An acidic protein surface with a few exposed hydrophobic groups poses an awkward problem in recognition. Its carboxylates are well solvated already, so a binder must replace the water it removes while also fitting the nonpolar patches. The site here, mostly helical, lay on a C_GCAxxG_C_C family protein from Kiritimatiellota, and the binder was an antibody Fv. All structures and outcomes were computed rather than measured, so experiments might tell a different story.

Target sequence: MEPLKKTEQLIETGFFSDRDFNCAESVLAAANKTYGWELPHDALKLASGFGGGVGGQELLCGALSGGVMALGKLFVQDRAHESNLIKTIIQEYFDLFEKEMGSNECAPLKEMHRTESEGCLQVIQASTRCLDRIVEKYQAQLNGS

Starting antibody: VH: QVQLTESGPGLVAPSQSLSITCTVSGFSVNSEVMHWVRQPPGKGLEWLVVIAGNGNTKYNSALKSRLSISKDNSKSQVFLKMNSLQTDDTAMYYCARMMYMDYWGQGTTLTVSS VL: DIELTQSPATLSVTPGDSVSLSCRASQSISKRLHWYQQKSHESPRLLIKYISQSLSGIPSRFSGSGSGTDFTLSINSVETEDFGMYFCQQSLSFPLTFGGGTKLEIK

Folding the sequences together gives this model.
Amino acid sequence: MEPLKKTEQLIETGFFSDRDFNCAESVLAAANKTYGWELPHDALKLASGFGGGVGGQELLCGALSGGVMALGKLFVQDRAHESNLIKTIIQEYFDLFEKEMGSNECAPLKEMHRTESEGCLQVIQASTRCLDRIVEKYQAQLNGS
Amino acid sequence: QVQLTESGPGLVAPSQSLSITCTVSGFSVNSEVMHWVRQPPGKGLEWLVVIAGNGNTKYNSALKSRLSISKDNSKSQVFLKMNSLQTDDTAMYYCARMMYMDYWGQGTTLTVSS
Amino acid sequence: DIELTQSPATLSVTPGDSVSLSCRASQSISKRLHWYQQKSHESPRLLIKYISQSLSGIPSRFSGSGSGTDFTLSINSVETEDFGMYFCQQSLSFPLTFGGGTKLEIK
């Protein structure tokens, strides 16, 4: 059993802030490295559109979108309707994040947590912290672990 | 079960400062957003301040210079400090959690009077 | 700041009537609108979050609807325990703001 802060610890190094990644790209890339997926670059580009709350619209938090992609890869064996597991996992992930950070939408999250020096780093950190907690809780159901 | 309980001095003279405490149980103040909200007698609700689980805060700008919020996770407590009290600060003071405030304390009355 | 305007200020009804309480926002607040009940000498009680999501333990006669800037709390067949104050609240933007309230009272 690895420590609770596996993916969050990678984000804390500042590694992804130097790569001009948006929040969704940062979370997915951190999970990709943490779990050794070696996703091709084209797969990582699937996250790019979710930045700024889905294309800059300040809607759903991009860091949460990246976490949703990571949790899908971790817990879906074949397809969404194979069980209710992935839906339950995502609902709990969003509940944990909203409780800690106050919202799941980009606008209020930026207003409360964004800084000029770090951007949305604290939002990304919270997203990966919640991701790690979910993975620990559901470890027995991990896909192809 | 979730529970919030406010405590404070009750009566305070004008120009003084005070601290009001919210004691919680059933959850961690490190994992949930906490608010202070006040209600003057016979009037509506006014949001004052929020502290997130990570410690970040946001203040109502109308009161920002007089307010501070802090927390002590080991005691499961959130604190509101107010400076330069005036009679129109007389109100019921509530703590609540979450942005849609699913749990509220029972409130503590502050009266600012000579 | 996002201003919430509730109307009417007072609504006098007989138990059994169905009523609608209005909340209008000064700008779009998406789905970030919540409804509270406050009885005399009590703390506010969350009834509905995100326009229409009922909380556990809230009677089914309470329902919410609306979008954007115009929101409604409906009470189907008002009961005597429903009399009191009702507030809307937005959570999209800081400062968080509450409406001025609607008093539901017996006719």

Numbering runs sequentially along each chain. Antibody residues are labelled heavy or light, and all others belong to the target.

In the starting model, the backbones of heavy Ser31 and Gly53 hydrogen-bonded to that of Glu100, and the backbone of heavy Val33 to that of Lys99. Heavy Val50 and Ala52 and light Phe94 gathered around Met112, while heavy Asn54 and Asn56 supplied polar contacts in the region of His113 and Gln122. Light Arg32 formed salt bridges with Glu98 and Glu105. This design was the first running best.

## Heavy 32 and 33

Changing heavy glutamate 32 to aspartate and heavy valine 33 to glutamine was predicted to diminish binding. In CDR-H1, heavy Glu32 had rested against Lys99, and heavy Val33 against Met101. The variant could not be placed reliably, so its contacts were unknown. A shorter acid and a polar replacement for valine could each have weakened nonpolar contact, but their effects were not separated.

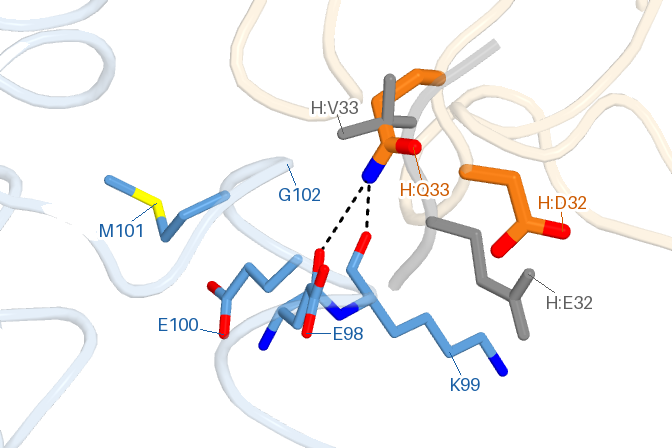
Heavy glutamate 32 to aspartate and valine 33 to glutamine near Lys99 and Met101, with old side chains gray, new ones orange and target residues blue. In every panel, a dashed line is a polar contact in that particular model; only those that persist from model to model count as bonds in the text.

## Heavy 32 and 50

With heavy glutamate 32 changed to lysine and heavy valine 50 to methionine, predicted affinity decreased sharply. No dependable binding geometry emerged. The first change reversed a charge beside Lys99, and the second lengthened a compact CDR-H2 side chain that already reached Met112. Repulsion and crowding were both plausible causes.

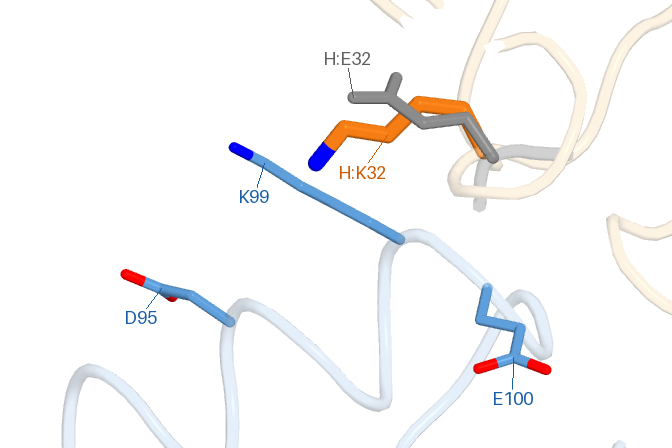
Heavy glutamate 32 to lysine near Asp95, Lys99 and Glu100, with the variant laid onto the earlier design's pose.

## Heavy 30 and 58

A variant changing heavy asparagine 30 to methionine and heavy lysine 58 to arginine underperformed badly in silico. Heavy Asn30 had only grazed Glu100, while heavy Lys58 had lain against Glu111. Arginine preserved the positive charge, and with the variant's position on the target uncertain, the contacts did not explain the decline.

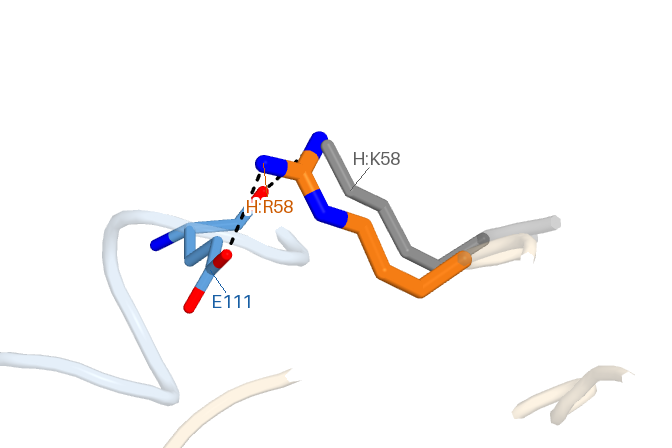
Heavy lysine 58 to arginine beside Glu111.

## Heavy 58 and light 92

Heavy lysine 58 to tryptophan, together with light leucine 92 to methionine, was predicted to destabilize the complex severely. Light Leu92, in CDR-L3, had been in marginal contact with Glu105 and Pro108. The model settled on no trustworthy arrangement. A rigid indole may have been hard to accommodate beside Glu111, although the methionine could not be excluded as a cause.

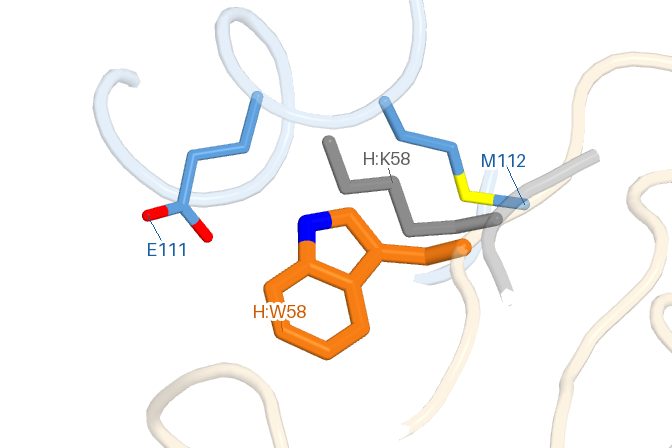
Heavy lysine 58 to tryptophan near Glu111 and Met112.

## Heavy 33 and 52

Predicted affinity decreased steeply when heavy valine 33 was changed to asparagine and heavy alanine 52 to tyrosine. The original side chains had offered small hydrocarbon surfaces to Met101 and Met112, respectively. The docking became uncertain, perhaps because an amide suited Met101 poorly, because a ring needed more room than a methyl group, or both.

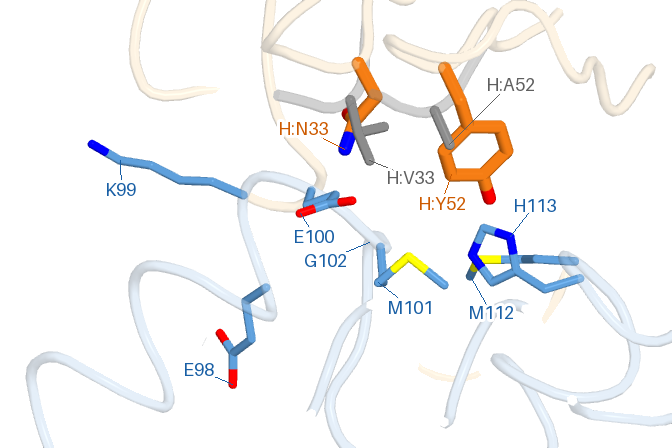
Heavy valine 33 to asparagine and alanine 52 to tyrosine near Met101 and Met112.

## Light 92 and 94

Changing light leucine 92 and light phenylalanine 94 to isoleucine left predicted binding essentially unchanged. Light Ile92 remained peripheral. Light Ile94 gave up the ring's contact with Met112 but stayed against Glu111 and gained a hydrogen bond to it involving the backbone. Heavy Lys58 now touched Met112 and bonded to the Glu111 backbone, so gains may have balanced losses. Neither change was kept.

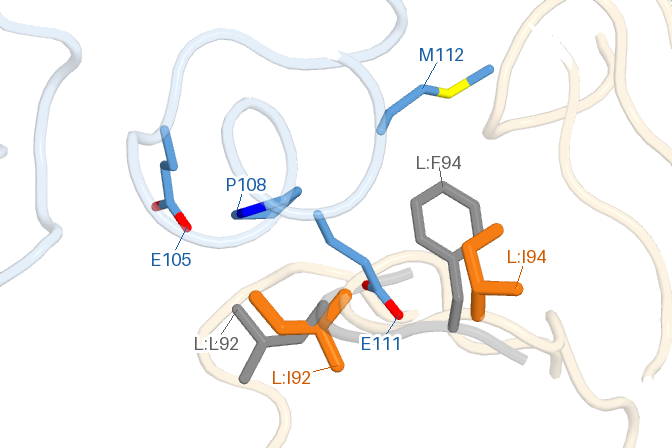
Light leucine 92 and phenylalanine 94 to isoleucine near Pro108, Glu111 and Met112.

## Heavy 57 and light 93

The combination of heavy threonine 57 to alanine and light serine 93 to arginine was predicted to boost binding. Heavy 57 merely brushed Met112 before and after. Light 93 exchanged a faint contact with Glu111 for faint ones with Ala107 and Pro108, and heavy Asn56 settled against Met112. Added positive charge may have suited the acidic surroundings, but neither change was tested alone. Both were carried forward in the new running best.

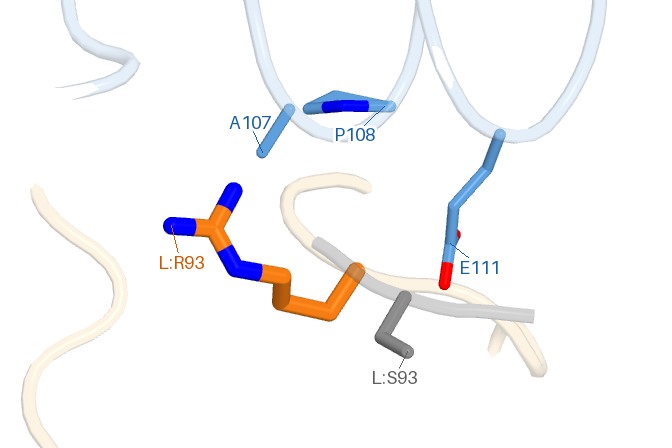
Light serine 93 to arginine near Ala107, Pro108 and Glu111.

## Heavy 54

Heavy asparagine 54 to glutamate was predicted to diminish binding greatly. In the running best, this CDR-H2 amide had hydrogen-bonded to His113 and Gln122. Glutamate retained the bond to His113 but only leaned against Gln122. Heavy Asn56 also lost its bond to His113 and its contact with Met112, and heavy Gly53 lost its backbone bond to Glu100. A longer, charged side chain unable to donate hydrogen bonds apparently unsettled the whole loop.

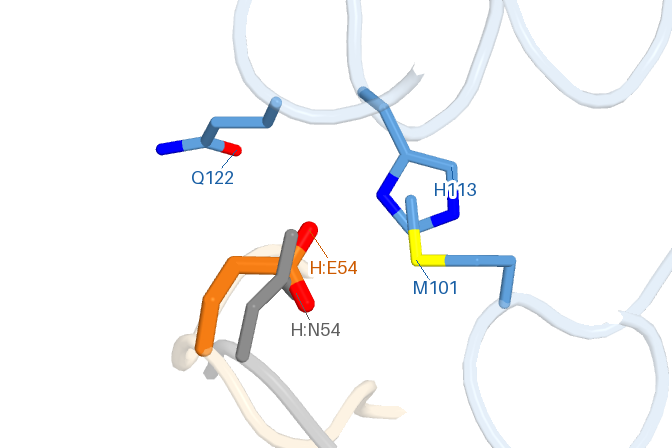
Heavy asparagine 54 to glutamate near Met101, His113 and Gln122.

## Heavy 56

On its own, heavy asparagine 56 to tyrosine caused a large decrease in predicted affinity. The asparagine had nestled against Met112 and His113 while hydrogen-bonding to His113 and Gln122. No reliable complex was obtained with tyrosine, whose hydroxyl, at the far end of a ring, probably could not reproduce the amide's short-range geometry.

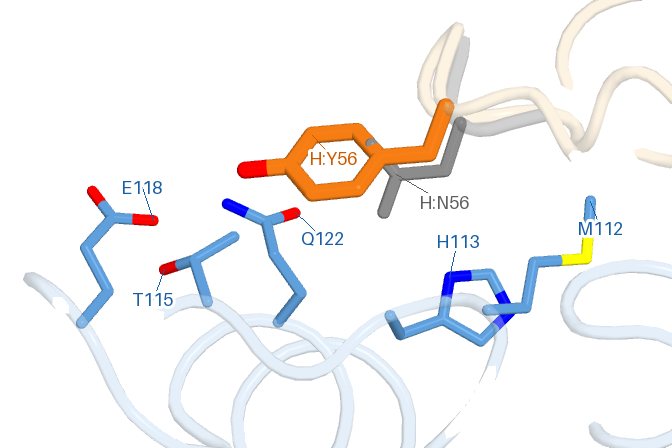
Heavy asparagine 56 to tyrosine near Met112, His113 and Gln122.

## Heavy 99

The variant changing heavy methionine 99 to isoleucine performed about as well as the running best in silico. This CDR-H3 residue had covered Gly102, and isoleucine touched Glu98 and Ser103 as well. However, heavy Gly53 lost its backbone bond to Glu100, and light Arg32 its salt bridge with Glu98. Wider contact seemed to be offset by these polar losses, and methionine was retained.

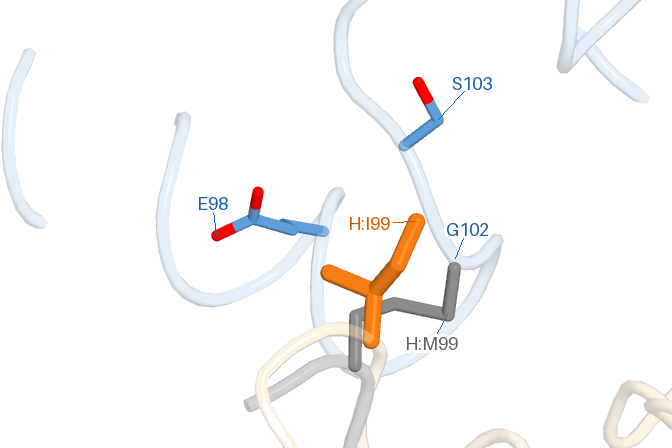
Heavy methionine 99 to isoleucine near Glu98, Gly102 and Ser103.

## Heavy 54 and light 94

Changing heavy asparagine 54 to arginine and light phenylalanine 94 to histidine was predicted to destabilize the complex strongly. The variant, which could not be positioned with confidence, lacked both the amide serving His113 and Gln122 and the nonpolar ring lying on Pro108 and Glu111. The earlier sensitivity of heavy 54 made arginine a suspect, though histidine may have contributed.

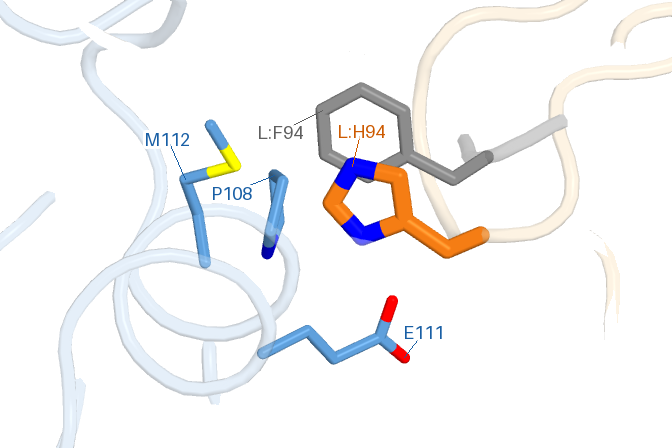
Light phenylalanine 94 to histidine near Pro108, Glu111 and Met112.

## Heavy 98

Predicted affinity increased markedly with heavy methionine 98 to arginine, and this variant became the running best. Like methionine, the CDR-H3 arginine lay against Lys99, but it brought a like charge close by. Heavy Ser31 also lost its backbone bond to Glu100, and heavy Asn56 its contact with Met112. These contacts did not account for the gain. One possibility was that attraction to the broadly acidic surface outweighed the local repulsion.

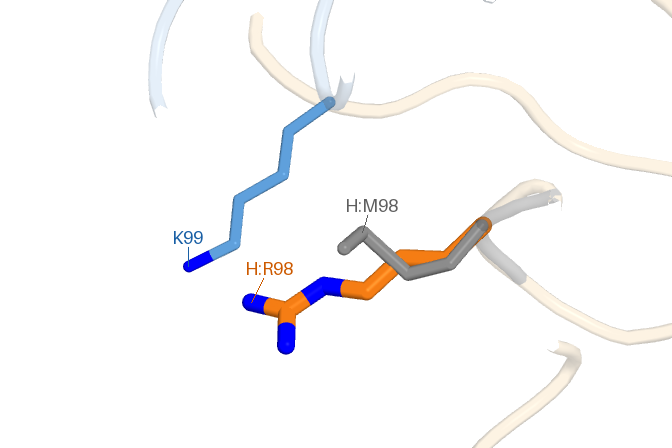
Heavy methionine 98 to arginine beside Lys99.

## Heavy 58

Heavy lysine 58 to alanine made no appreciable difference to predicted binding. By now the lysine only skimmed Glu111 and Met112. Alanine fitted against Met112, heavy Ala52 reached Met101, and heavy Asn56 drew against Met112 and His113. The lysine therefore appeared dispensable, but the change was not adopted.

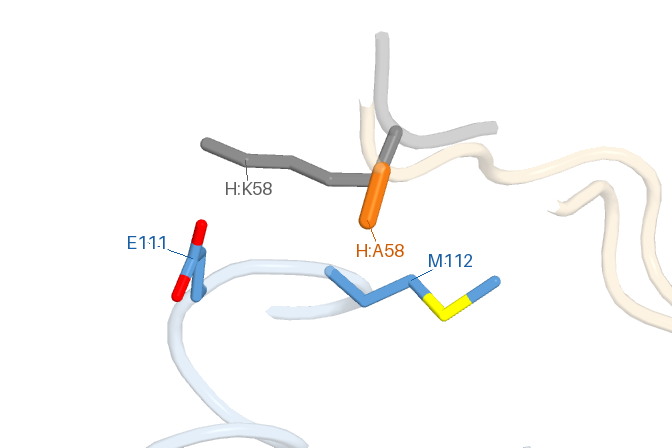
Heavy lysine 58 to alanine near Glu111 and Met112.

## Heavy 32

With heavy glutamate 32 changed to tyrosine, predicted affinity held steady. The ring lay against Lys99 as the glutamate had, suggesting that an acid was not required there. Heavy Arg98 gained a salt bridge with Asp95, and heavy Asn56 closed against Met112 and His113, without net benefit. The running best kept its glutamate.

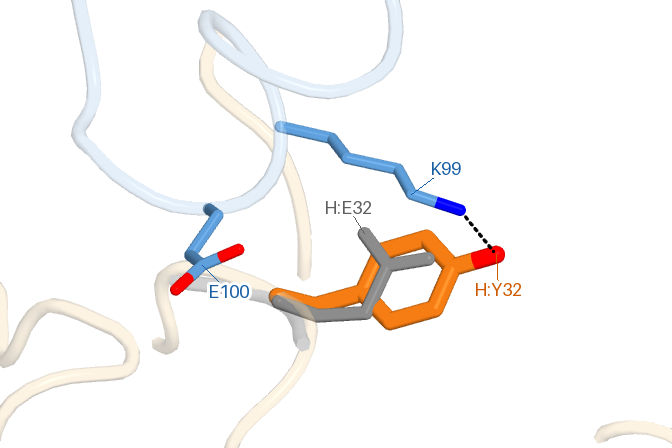
Heavy glutamate 32 to tyrosine near Lys99 and Glu100.

## Heavy 33 and 58

A variant changing both heavy valine 33 and heavy lysine 58 to alanine underperformed in silico. Heavy Ala33 preserved the backbone bond to Lys99 but no longer reached Met101. Heavy Ala58 touched Met112, and new contacts from heavy Ala52 to Met101, heavy Asn56 to His113 and heavy Met99 to Ser103 did not compensate. Because the lysine change alone had been neutral, the decline pointed to the loss of valine's branched side chain.

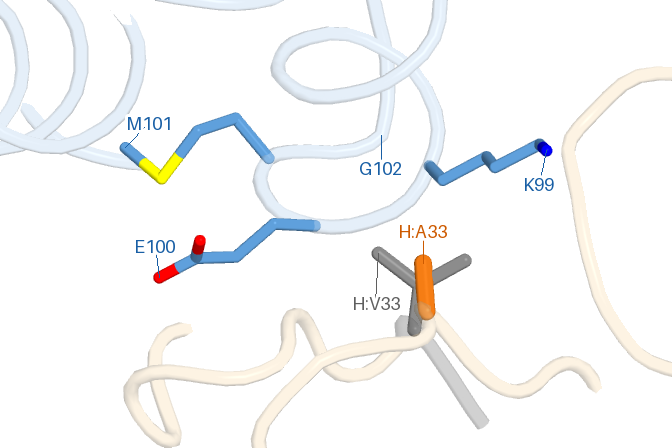
Heavy valine 33 to alanine near Lys99 and Met101.

## The resulting design

The best design overall carried heavy threonine 57 to alanine, light serine 93 to arginine and heavy methionine 98 to arginine. It far outperformed the starting antibody in silico. In its confidently modelled interface, light Arg93 formed a salt bridge with Glu105, while light Arg32 paired with Glu98.

Final antibody: VH: QVQLTESGPGLVAPSQSLSITCTVSGFSVNSEVMHWVRQPPGKGLEWLVVIAGNGNAKYNSALKSRLSISKDNSKSQVFLKMNSLQTDDTAMYYCARRMYMDYWGQGTTLTVSS VL: DIELTQSPATLSVTPGDSVSLSCRASQSISKRLHWYQQKSHESPRLLIKYISQSLSGIPSRFSGSGSGTDFTLSINSVETEDFGMYFCQQSLRFPLTFGGGTKLEIK

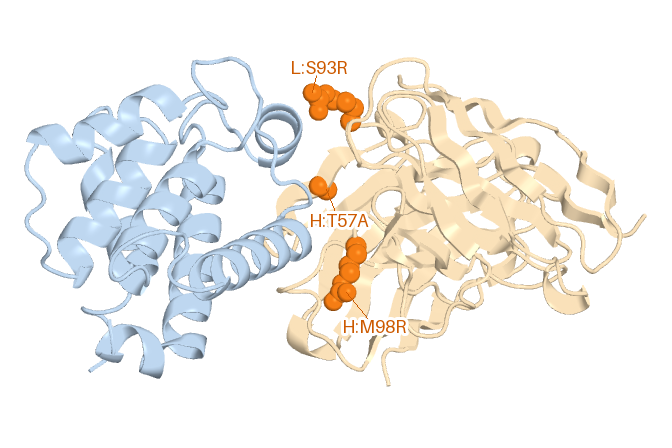
The whole final complex, with the target pale blue, the antibody pale orange and side chains that differ from the start as orange spheres.

## What the target wanted

The predictions favored short, neutral amides at heavy 54 and 56 for His113 and Gln122, and valine at heavy 33 to cover Met101 beside the backbone pairing with Lys99. Arginine at heavy 98 gave the clearest predicted gain. Arginine at light 93, alongside alanine at heavy 57, was also favored, joining light Arg32 and Tyr50 opposite Glu98 and Glu105.

There was more latitude elsewhere: tyrosine at heavy 32, alanine at heavy 58 and isoleucine at heavy 99, or at light 92 and 94 together, were all tolerated. The predictions argued against charge or extra length at heavy 54, a ring at heavy 56 and a smaller side chain at heavy 33. Less certainly, since the evidence came from paired changes, they disfavored polar residues at heavy 33 and added bulk at heavy 50, 52 and 58, close to Met112.